The target is a tautomerase cis-CaaD-like domain-containing protein from the Terrabacteria group; the binder is a nanobody, numbered sequentially along its chain.

Target sequence: MPLYTCITQEGTLSTEQRAFIATEITRIHTTYTGAPASFVRVIFETVAPESIFASGRPAVNAFILGIIRAGRSTEVRAQLQNDLWTMYKNVTGLTDEQLFLAVIEVPASNAMELGAILPEPGHEADWFTSHGLTNQ

Starting nanobody, the first incumbent: QVQLVESGGGLVQAGGSLRLSCAASGSDISIKAMGWYRQAPGKQRELVAAISSSGATLYADSVKGRFTLSRDNAKNTVYLQMNSLKPEDTAVYYCNVLDKKGYWGQGTQVTVSS

A model of the two together, with the target as the first chain:
Amino acid sequence: MPLYTCITQEGTLSTEQRAFIATEITRIHTTYTGAPASFVRVIFETVAPESIFASGRPAVNAFILGIIRAGRSTEVRAQLQNDLWTMYKNVTGLTDEQLFLAVIEVPASNAMELGAILPEPGHEADWFTSHGLTNQ
Amino acid sequence: QVQLVESGGGLVQAGGSLRLSCAASGSDISIKAMGWYRQAPGKQRELVAAISSSGATLYADSVKGRFTLSRDNAKNTVYLQMNSLKPEDTAVYYCNVLDKKGYWGQGTQVTVSS
Repeated sequence: MPLYTCITQEGTLSTEQRAFIATEITRIHTTYTGAPASFVRVIFETVAPESIFASGRPAVNAFILGIIRAGRSTEVRAQLQNDLWTMYKNVTGLTDEQLFLAVIEVPASNAMELGAILPEPGHEADWFTSHGLTNQ
Repeated sequence: QVQLVESGGGLVQAGGSLRLSCAASGSDISIKAMGWYRQAPGKQRELVAAISSSGATLYADSVKGRFTLSRDNAKNTVYLQMNSLKPEDTAVYYCNVLDKKGYWGQGTQVTVSS
């Protein structure tokens, strides 16, 4: 964890755009949170073109839904969200009306990596050592 | 705050080549996603090429196979090699960062004659 889910209509993102976006989500997340890059997962999901509505009408939209560990400041979350928003728009050419981004916080104790319950943000090095795991 | 200066534009015959440069100061661009954009008269600015922080590249369909983006970290510079130029490539070309709101500079004019 974190887990970022990027939802788009089928055919709107190329393979190259998905790889680019996944790389940049990973960099932006680790930049603001200090989390290991190996914890960052990105999923691209597609829906049928007619499956998205905005304001009660068929629309072209994209969604970025992030699940992250709780414990970071409002400022860190704002910086994370702003950079993700700007990057995604620049890569896709979508407008502000066509994008939705939300970050959902969960307690670190409600998530697992490598068979162990996650540490609070900032305690990853000690967590790796205490579980006999290698960072990276 | 990063400052970016575009150069290398000019007049070229169709089928010719140009190499654009984007020199950065005030920040290390080796850790940033960078993009090249263009704007033709009466049209909106569009992304034509991007390079991720890891060096992966992305190209608009209209330039794929003809344009190559690269980065020289020692010079804090990104380049756009433009080959097989067409009149439709005529535009002002700009560089910018991808994950921040930026201010657009003067750009560099590329004019492709038939």

Every structure here, and every gain, loss or null result, is a computational estimate, not a measurement.

## Design 1: CDR2 and CDR3

In the incumbent, binder Leu58 in CDR2 packs against target Glu16, Gln17 and Phe20. Binder Asp99 in CDR3 forms a salt bridge with target Arg27 but lies near the like-charged target Asp83. Should leucine 58 to phenylalanine, with aspartate 99 to glycine, go into the affinity-maturation round?

Prediction: No; together they seem to undermine binding badly, and the incumbent stays. The model cannot place either new residue reliably, so there are no contacts to compare. Phenylalanine's extra bulk may suit the Leu58 site poorly, but the pair is not separated.

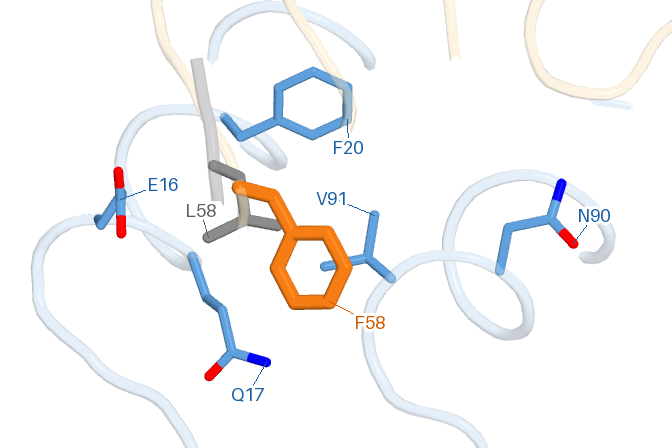
Leucine 58 to phenylalanine near target Glu16, Gln17, Phe20, Asn90 and Val91; old side chain gray, new one orange, target residues blue. Throughout, dashed lines are the polar contacts of just the one model drawn; the description keeps to bonds found in a majority of the models.

## Design 2: CDR2 and CDR3

Binder Ser54, in CDR2, makes only slight contact with target Thr23; Asp99 is as before. Explain how serine 54 to aspartate, with aspartate 99 to serine, changes binding to the target.

Prediction: It leaves binding about as it is, so the incumbent stays. Asp54 now packs against target Thr23. Ser99 hydrogen-bonds to target Arg27 and packs on Ile28 and Asp83. Losing the salt bridge while also removing a like charge near Asp83 may roughly cancel out.

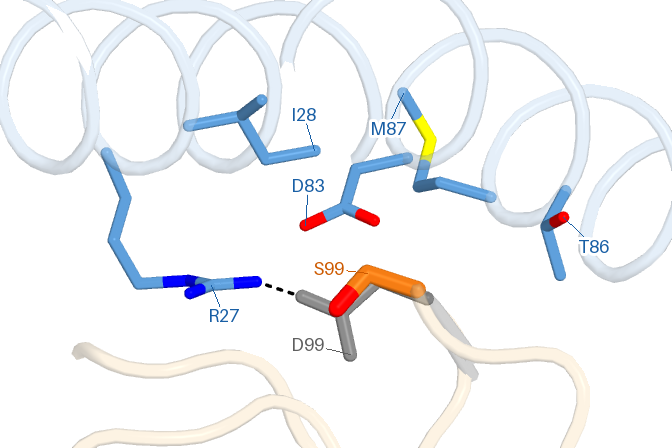
Aspartate 99 to serine near target Arg27, Ile28, Asp83, Thr86 and Met87.

## Design 3: CDR2 and CDR3

Binder Ala56, in CDR2, only grazes target Phe20. Binder Leu98, in CDR3, packs on target Phe20 and Asn90, and its backbone hydrogen-bonds to Met87 and Asn90. Would the binder bind better or worse after alanine 56 to leucine and leucine 98 to isoleucine?

Prediction: Better, and this design becomes the incumbent. Leu56 packs on target Ala19. Ile98 packs on Phe20 and Met87, keeping the backbone bond to Asn90 but not the one to Met87. The larger nonpolar side chain at 56 may help, though either substitution could be responsible.

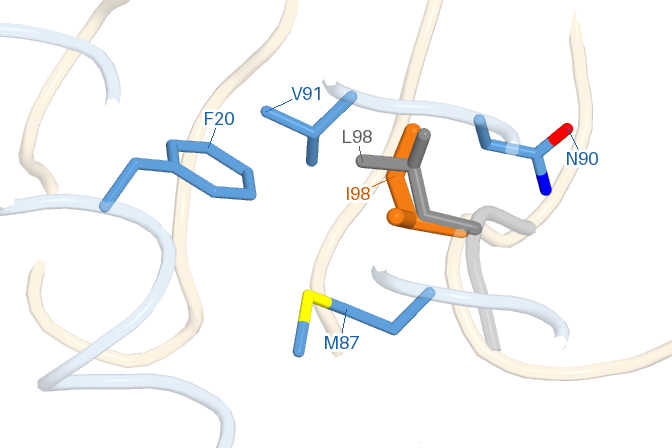
Leucine 98 to isoleucine near target Phe20, Met87, Asn90 and Val91.

## Design 4: CDR2 and CDR3

Binder Ser53, in CDR2, hydrogen-bonds to target Glu24 and packs on Arg27. Asp99 keeps its salt bridge to Arg27 and now also packs on Ile28. How would you characterise the impact of serine 53 to arginine, with aspartate 99 to valine, on the bound state?

Prediction: The bound state is essentially unaltered, and the incumbent stays. Arg53 still packs on target Arg27 but loses the bonds to Glu24; Val99 packs on Ile28 and Asp83. Binder Lys100 also loses its contacts with target Tyr32 and Asp83. The contacts do not explain why so much loss costs so little.

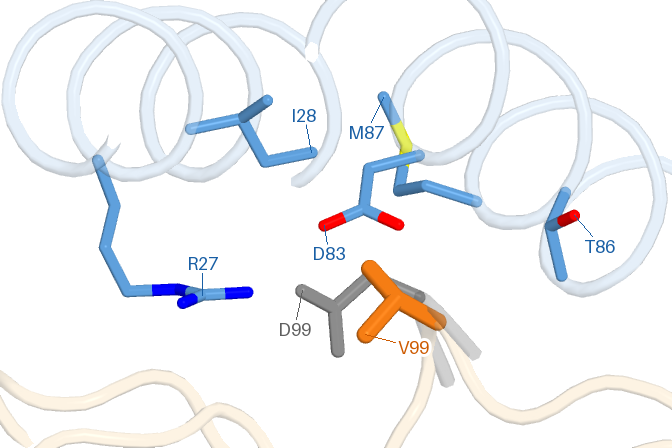
Aspartate 99 to valine near target Arg27, Ile28, Asp83, Thr86 and Met87.

## Design 5: CDR1 and CDR2

Binder Ala33, in CDR1, packs on target Glu24; Ser53 bonds to Glu24 and packs on Arg27. In what direction, if any, would alanine 33 to arginine, with serine 53 to asparagine, move binding to the target?

Prediction: Downward, by a large margin; the incumbent stays. Arg33 leaves Glu24 and packs on target Arg27, whose like charge probably repels it. Asn53 keeps the Arg27 packing but loses the Glu24 bonds. A new salt bridge from binder Lys64 to target Glu16 does not rescue the pair.

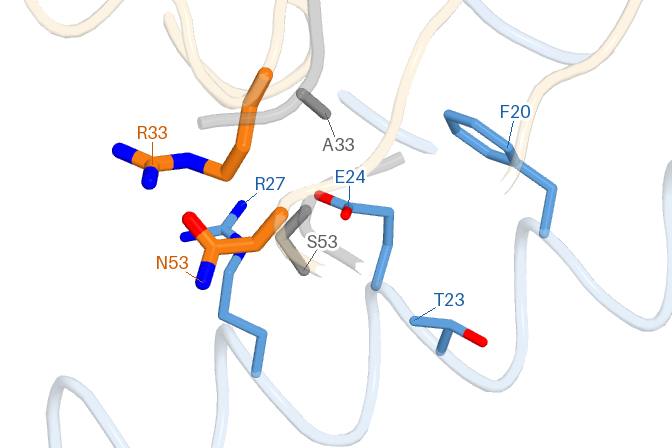
Serine 53 to asparagine and alanine 33 to arginine near target Phe20, Thr23, Glu24 and Arg27.

## Design 6: CDR1 and CDR3

Ala33 again packs on target Glu24, while Asp99 pairs with Arg27, packs on Ile28 and sits near Asp83. Should alanine 33 to glutamine, with aspartate 99 to asparagine, go into the affinity-maturation round?

Prediction: No; the pair seems to undermine binding, and the incumbent stays. Gln33 packs on target Arg27 instead of Glu24. Asn99 hydrogen-bonds to both Arg27 and Asp83, so its own contacts do not account for the loss. The larger, polar side chain at 33 may be the poorer fit, but this is unproven.

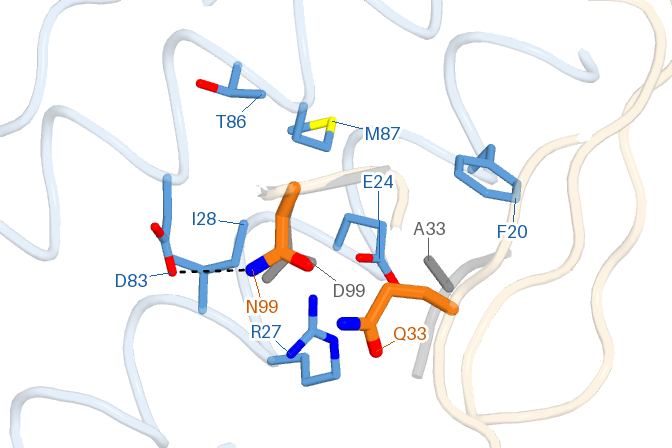
Aspartate 99 to asparagine and alanine 33 to glutamine near target Phe20, Glu24, Arg27, Ile28, Asp83, Thr86 and Met87.

## Design 7: CDR2 and CDR3

Binder Ser52, in CDR2, packs on target Phe20; binder Val97, in CDR3, only brushes Asn90. Explain how serine 52 to histidine, with valine 97 to threonine, changes binding to the target.

Prediction: It erodes binding severely, and the incumbent stays. His52 packs on target Phe20, Thr23 and Glu24 and hydrogen-bonds to Glu24, yet neighbouring Ser53 loses all its listed contacts. Thr97 still brushes Asn90. Histidine's size may cost more than its contacts repay.

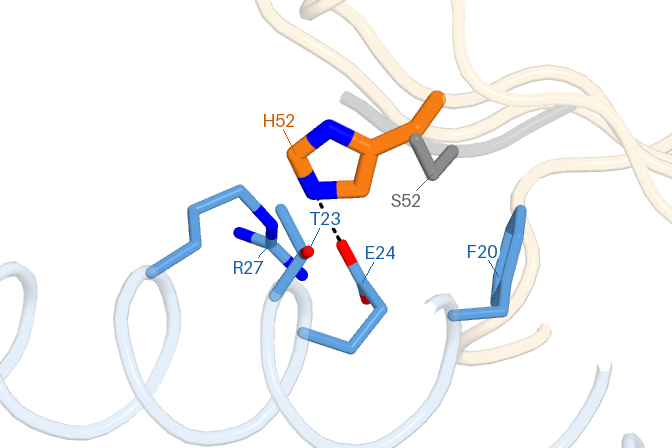
Serine 52 to histidine near target Phe20, Thr23, Glu24 and Arg27.

## Design 8: CDR1 and CDR3

Binder Ile31, in CDR1, lightly touches target Arg27; Asp99 has its salt bridge to Arg27 and its like-charged neighbour Asp83. Would the binder bind better or worse after isoleucine 31 to threonine and aspartate 99 to serine?

Prediction: Better, and this design becomes the incumbent. Thr31 still touches Arg27 lightly. Ser99 hydrogen-bonds to Arg27 and packs on Ile28 and Asp83, although Ser53 loses its main contacts. Removing the like charge near Asp83 may help, but Ser99 brought no gain in its earlier pairing, so the credit remains open.

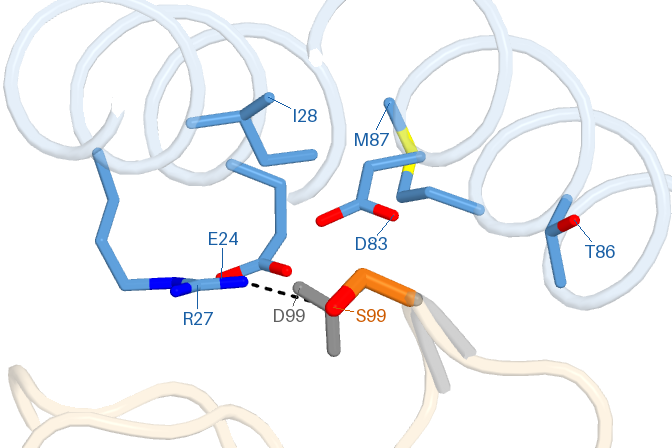
Aspartate 99 to serine near target Glu24, Arg27, Ile28, Asp83, Thr86 and Met87.

## Design 9: CDR2

Binder Ala50 packs on target Phe20, and its neighbour Ile51 only grazes it. How would you characterise the impact of alanine 50 to glycine, with isoleucine 51 to valine, on the bound state?

Prediction: The bound state is destabilised, and the incumbent stays. Gly50 barely reaches Phe20, and Val51 does no more than Ile51 did. Ser53 regains its contacts with Glu24 and Arg27, without rescuing the design. Glycine's missing side chain probably leaves Phe20 less well covered.

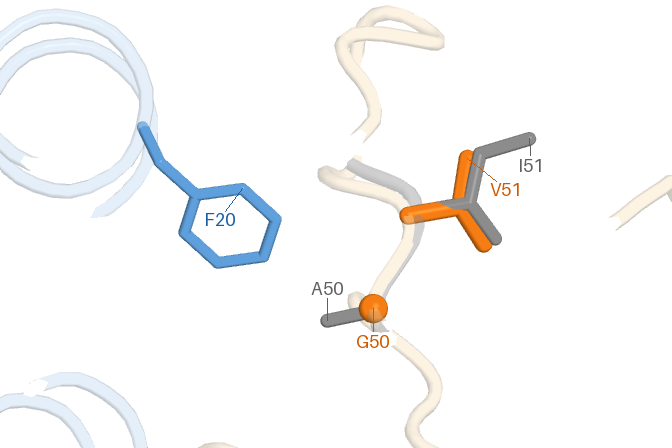
Alanine 50 to glycine and isoleucine 51 to valine near target Phe20.

## Design 10: CDR2

Binder Leu56 packs on target Ala19 and Phe20; Ile51 makes slight contact with Phe20. In what direction, if any, would isoleucine 51 to phenylalanine, with leucine 56 to phenylalanine, move binding to the target?

Prediction: Downward, and far; the incumbent stays. Phe56 shifts its packing to target Thr23, and Phe51 still only grazes Phe20. Ser53 regains hydrogen bonds to Glu24, but Ala33 loses Phe20. Two bulky aromatic rings may simply be too large here.

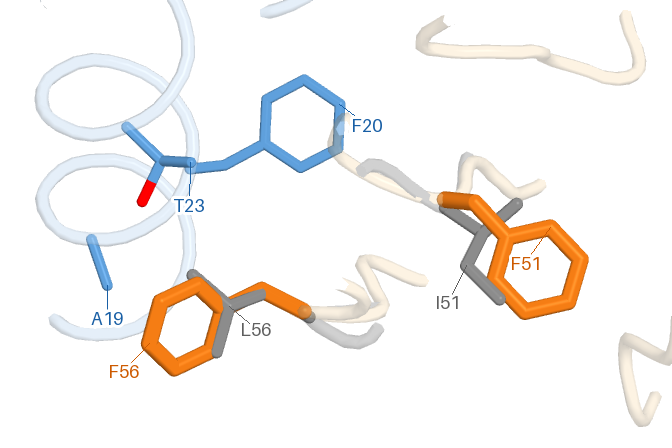
Leucine 56 to phenylalanine and isoleucine 51 to phenylalanine near target Ala19, Phe20 and Thr23.

## Design 11: CDR1 and CDR2

Ala33 now packs on target Phe20 and Glu24, and Ile51 touches Phe20 lightly. Should alanine 33 to glutamate, with isoleucine 51 to alanine, go into the affinity-maturation round?

Prediction: No; the pair seems to undermine binding, and the incumbent stays. Glu33 gains a salt bridge with target Arg27 but loses Phe20 and sits near like-charged Glu24, a likely penalty. Ala51 keeps only a slight touch on Phe20.

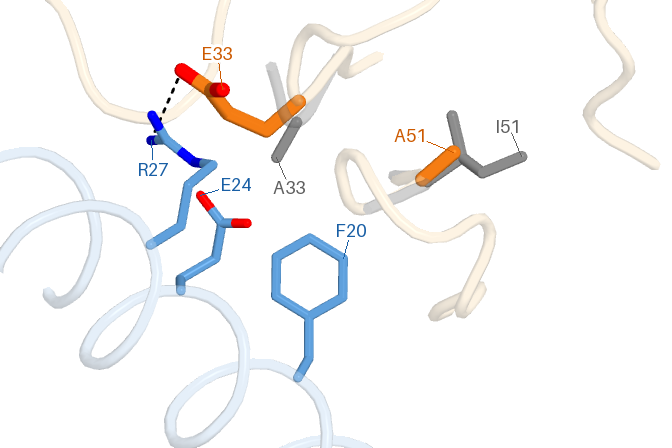
Alanine 33 to glutamate and isoleucine 51 to alanine near target Phe20, Glu24 and Arg27.

## Design 12: CDR1 and CDR2

Ala33 packs on target Phe20 and Glu24; Leu58 covers Glu16, Gln17, Phe20 and Val91. Explain how alanine 33 to arginine, with leucine 58 to tyrosine, changes binding to the target.

Prediction: It erodes binding severely, and the incumbent stays. Neither new side chain has a dependable modelled position, so the contacts offer no explanation and the two effects cannot be separated.

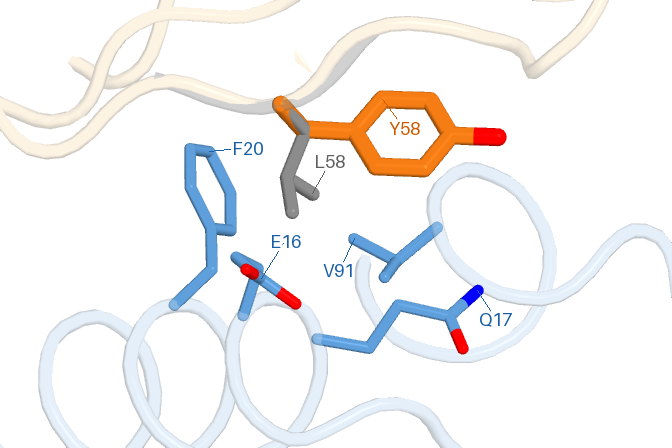
Leucine 58 to tyrosine, laid onto the earlier design's pose, near target Glu16, Gln17, Phe20 and Val91.

## Design 13: CDR2

Ile51 grazes target Phe20, and Ser53 now only grazes Arg27. Would the binder bind better or worse after isoleucine 51 to alanine and serine 53 to tyrosine?

Prediction: Neither; it should be similar, and the incumbent stays. Tyr53 packs on target Thr23 and Arg27, Ala51 still grazes Phe20, and Ser99 loses its packing on Asp83. The larger aromatic surface at 53 may offset small losses elsewhere.

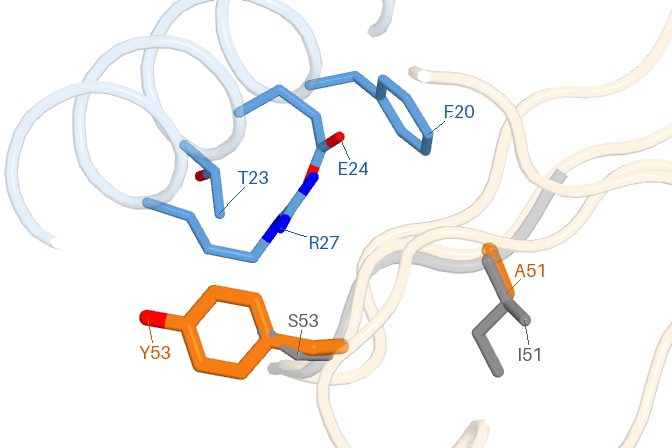
Serine 53 to tyrosine and isoleucine 51 to alanine near target Phe20, Thr23, Glu24 and Arg27.

## Design 14: CDR3

Ile98 packs on target Phe20, Met87 and Asn90, with a backbone hydrogen bond to Asn90. Binder Lys100 bonds to target Tyr32 and forms a salt bridge with Asp83. How would you characterise the impact of isoleucine 98 to glutamate, with lysine 100 to serine, on the bound state?

Prediction: The bound state is strongly destabilised, and the incumbent stays. Glu98 holds no lasting contact with the target. Ser100 bonds to Arg27 and packs on Ile28 and Asp83, but the salt bridge is gone. A charged side chain probably suits Ile98's largely nonpolar surroundings poorly.

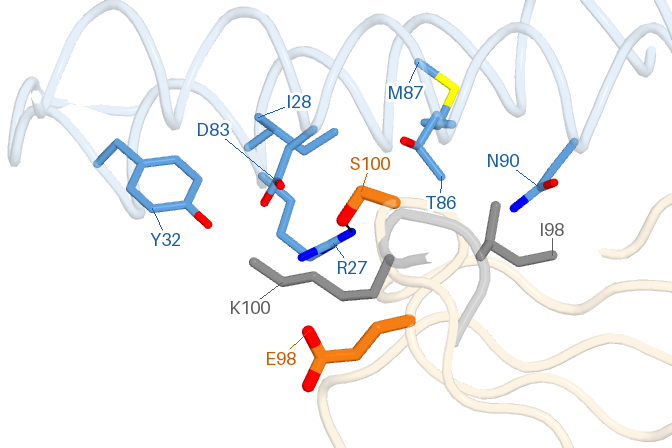
Lysine 100 to serine and isoleucine 98 to glutamate near target Arg27, Ile28, Tyr32, Asp83, Thr86, Met87 and Asn90.

## Design 15: CDR2 and CDR3

Ser54 brushes target Thr23, and Ile98 has the contacts just described. In what direction, if any, would serine 54 to asparagine, with isoleucine 98 to phenylalanine, move binding to the target?

Prediction: Downward, by a large margin; the incumbent stays. Phe98 keeps every Ile98 contact and adds Val91, while Asn54 still brushes Thr23. Elsewhere, Ala33 loses Phe20, Tyr37 loses Asn90 and Ser99 loses Ile28. Phenylalanine's bulk may disturb these neighbours.

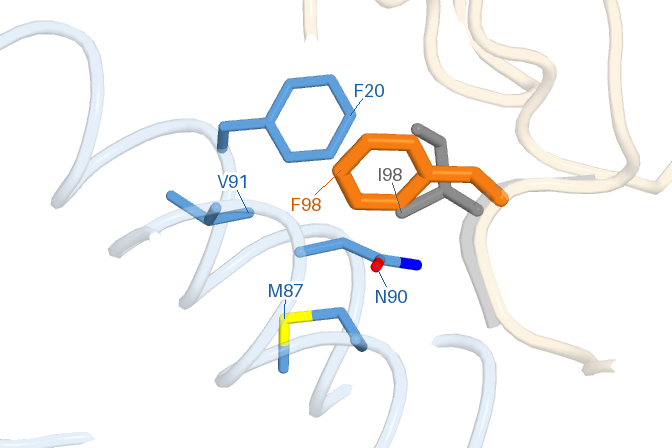
Isoleucine 98 to phenylalanine near target Phe20, Met87, Asn90 and Val91.

## Design 16: CDR1 and CDR2

Binder Lys32, in CDR1, lightly touches target Arg27; Ser52 packs on Phe20. Should lysine 32 to tyrosine, with serine 52 to alanine, go into the affinity-maturation round?

Prediction: Yes; the pair seems to boost binding, and this design becomes the incumbent. Binder Tyr32 still only touches Arg27, and Ala52 still packs on Phe20, while Ile98 loses Phe20. The contacts barely explain the gain; a less polar residue against Phe20 may contribute.

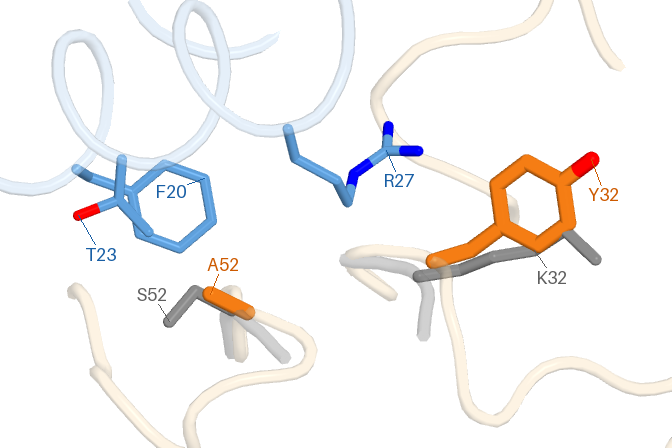
Serine 52 to alanine and lysine 32 to tyrosine near target Phe20, Thr23 and Arg27.

## Design 17: CDR2 and CDR3

Leu58 packs on target Glu16, Gln17 and Phe20. Ile98 packs on Met87 and keeps its backbone bond to Asn90. Explain how leucine 58 to alanine, with isoleucine 98 to leucine, changes binding to the target.

Prediction: It erodes binding, and the incumbent stays. Ala58 loses Gln17; Leu98 trades Met87 for Phe20 but keeps the Asn90 bond. Alanine's smaller nonpolar surface is a plausible cause, though the change at 98 may share it.

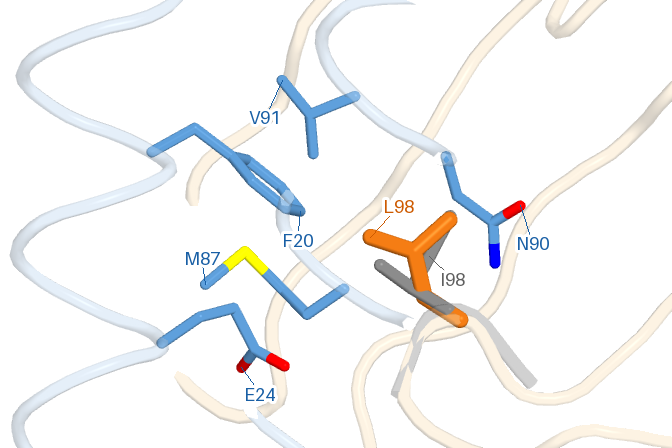
Isoleucine 98 to leucine near target Phe20, Glu24, Met87, Asn90 and Val91.

## Design 18: CDR2

Ala50 packs on target Phe20, and Ile51 grazes it. Would the binder bind better or worse after alanine 50 to tryptophan and isoleucine 51 to leucine?

Prediction: Much worse, apparently; the incumbent stays. Trp50 packs on target Phe20 and Val91, and its side chain hydrogen-bonds to the backbone of Asn90. Leu51 still grazes Phe20. Binder Tyr37 loses Asn90. Tryptophan's bulk may outweigh its added contacts.

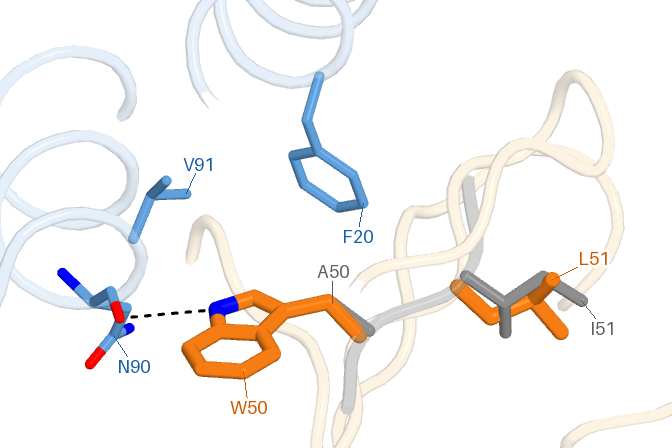
Alanine 50 to tryptophan and isoleucine 51 to leucine near target Phe20, Asn90 and Val91.

## What this target wants from a binder

The best design overall is the one that introduced Tyr32 and Ala52, built on the two earlier gains. It is predicted to bind far better than the starting nanobody.

Final sequence: QVQLVESGGGLVQAGGSLRLSCAASGSDISTYAMGWYRQAPGKQRELVAAIASSGLTLYADSVKGRFTLSRDNAKNTVYLQMNSLKPEDTAVYYCNVISKKGYWGQGTQVTVSS

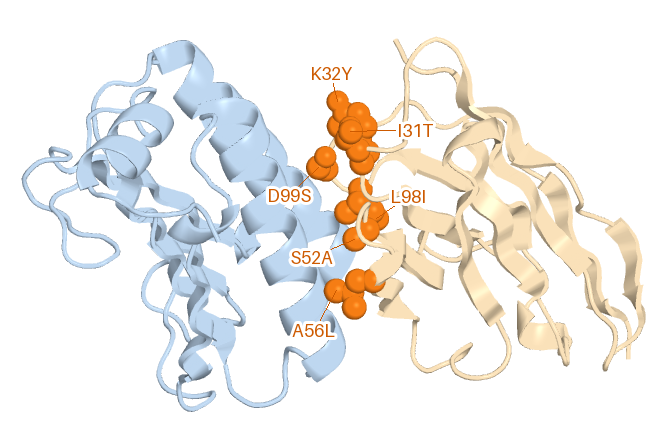
The whole final complex, target pale blue and binder pale orange, with side chains that differ from the start as orange spheres.

The predictions favor small, nonpolar residues around target Phe20: alanine at binder positions 33, 50 and 52. Arginine, glutamine and glutamate at 33, glycine and tryptophan at 50, and histidine at 52 all appear in losing designs. Leucine is favored at 56 and 58, beside target Ala19 and the Glu16, Gln17 and Phe20 patch; aromatic replacements at either position accompany large predicted losses.

In CDR3, isoleucine at 98 is favored for packing on Met87 beside a backbone bond to Asn90; avoid glutamate and phenylalanine there. Serine at 99 can bond to Arg27 without adding negative charge near Asp83, though its benefit depends on context or partner. Lysine at 100 suits Asp83 through opposite charge, but its value is uncertain, because one design lost those contacts without a predicted cost.

Position 53 looks tolerant: arginine and tyrosine each appear in neutral designs. Every design here changed two residues at once, so these are leads to test singly, not settled rules. The broadest lesson is that additional contacts do not guarantee a better prediction: His52, Phe98 and Trp50 all gained some in designs that fell far behind.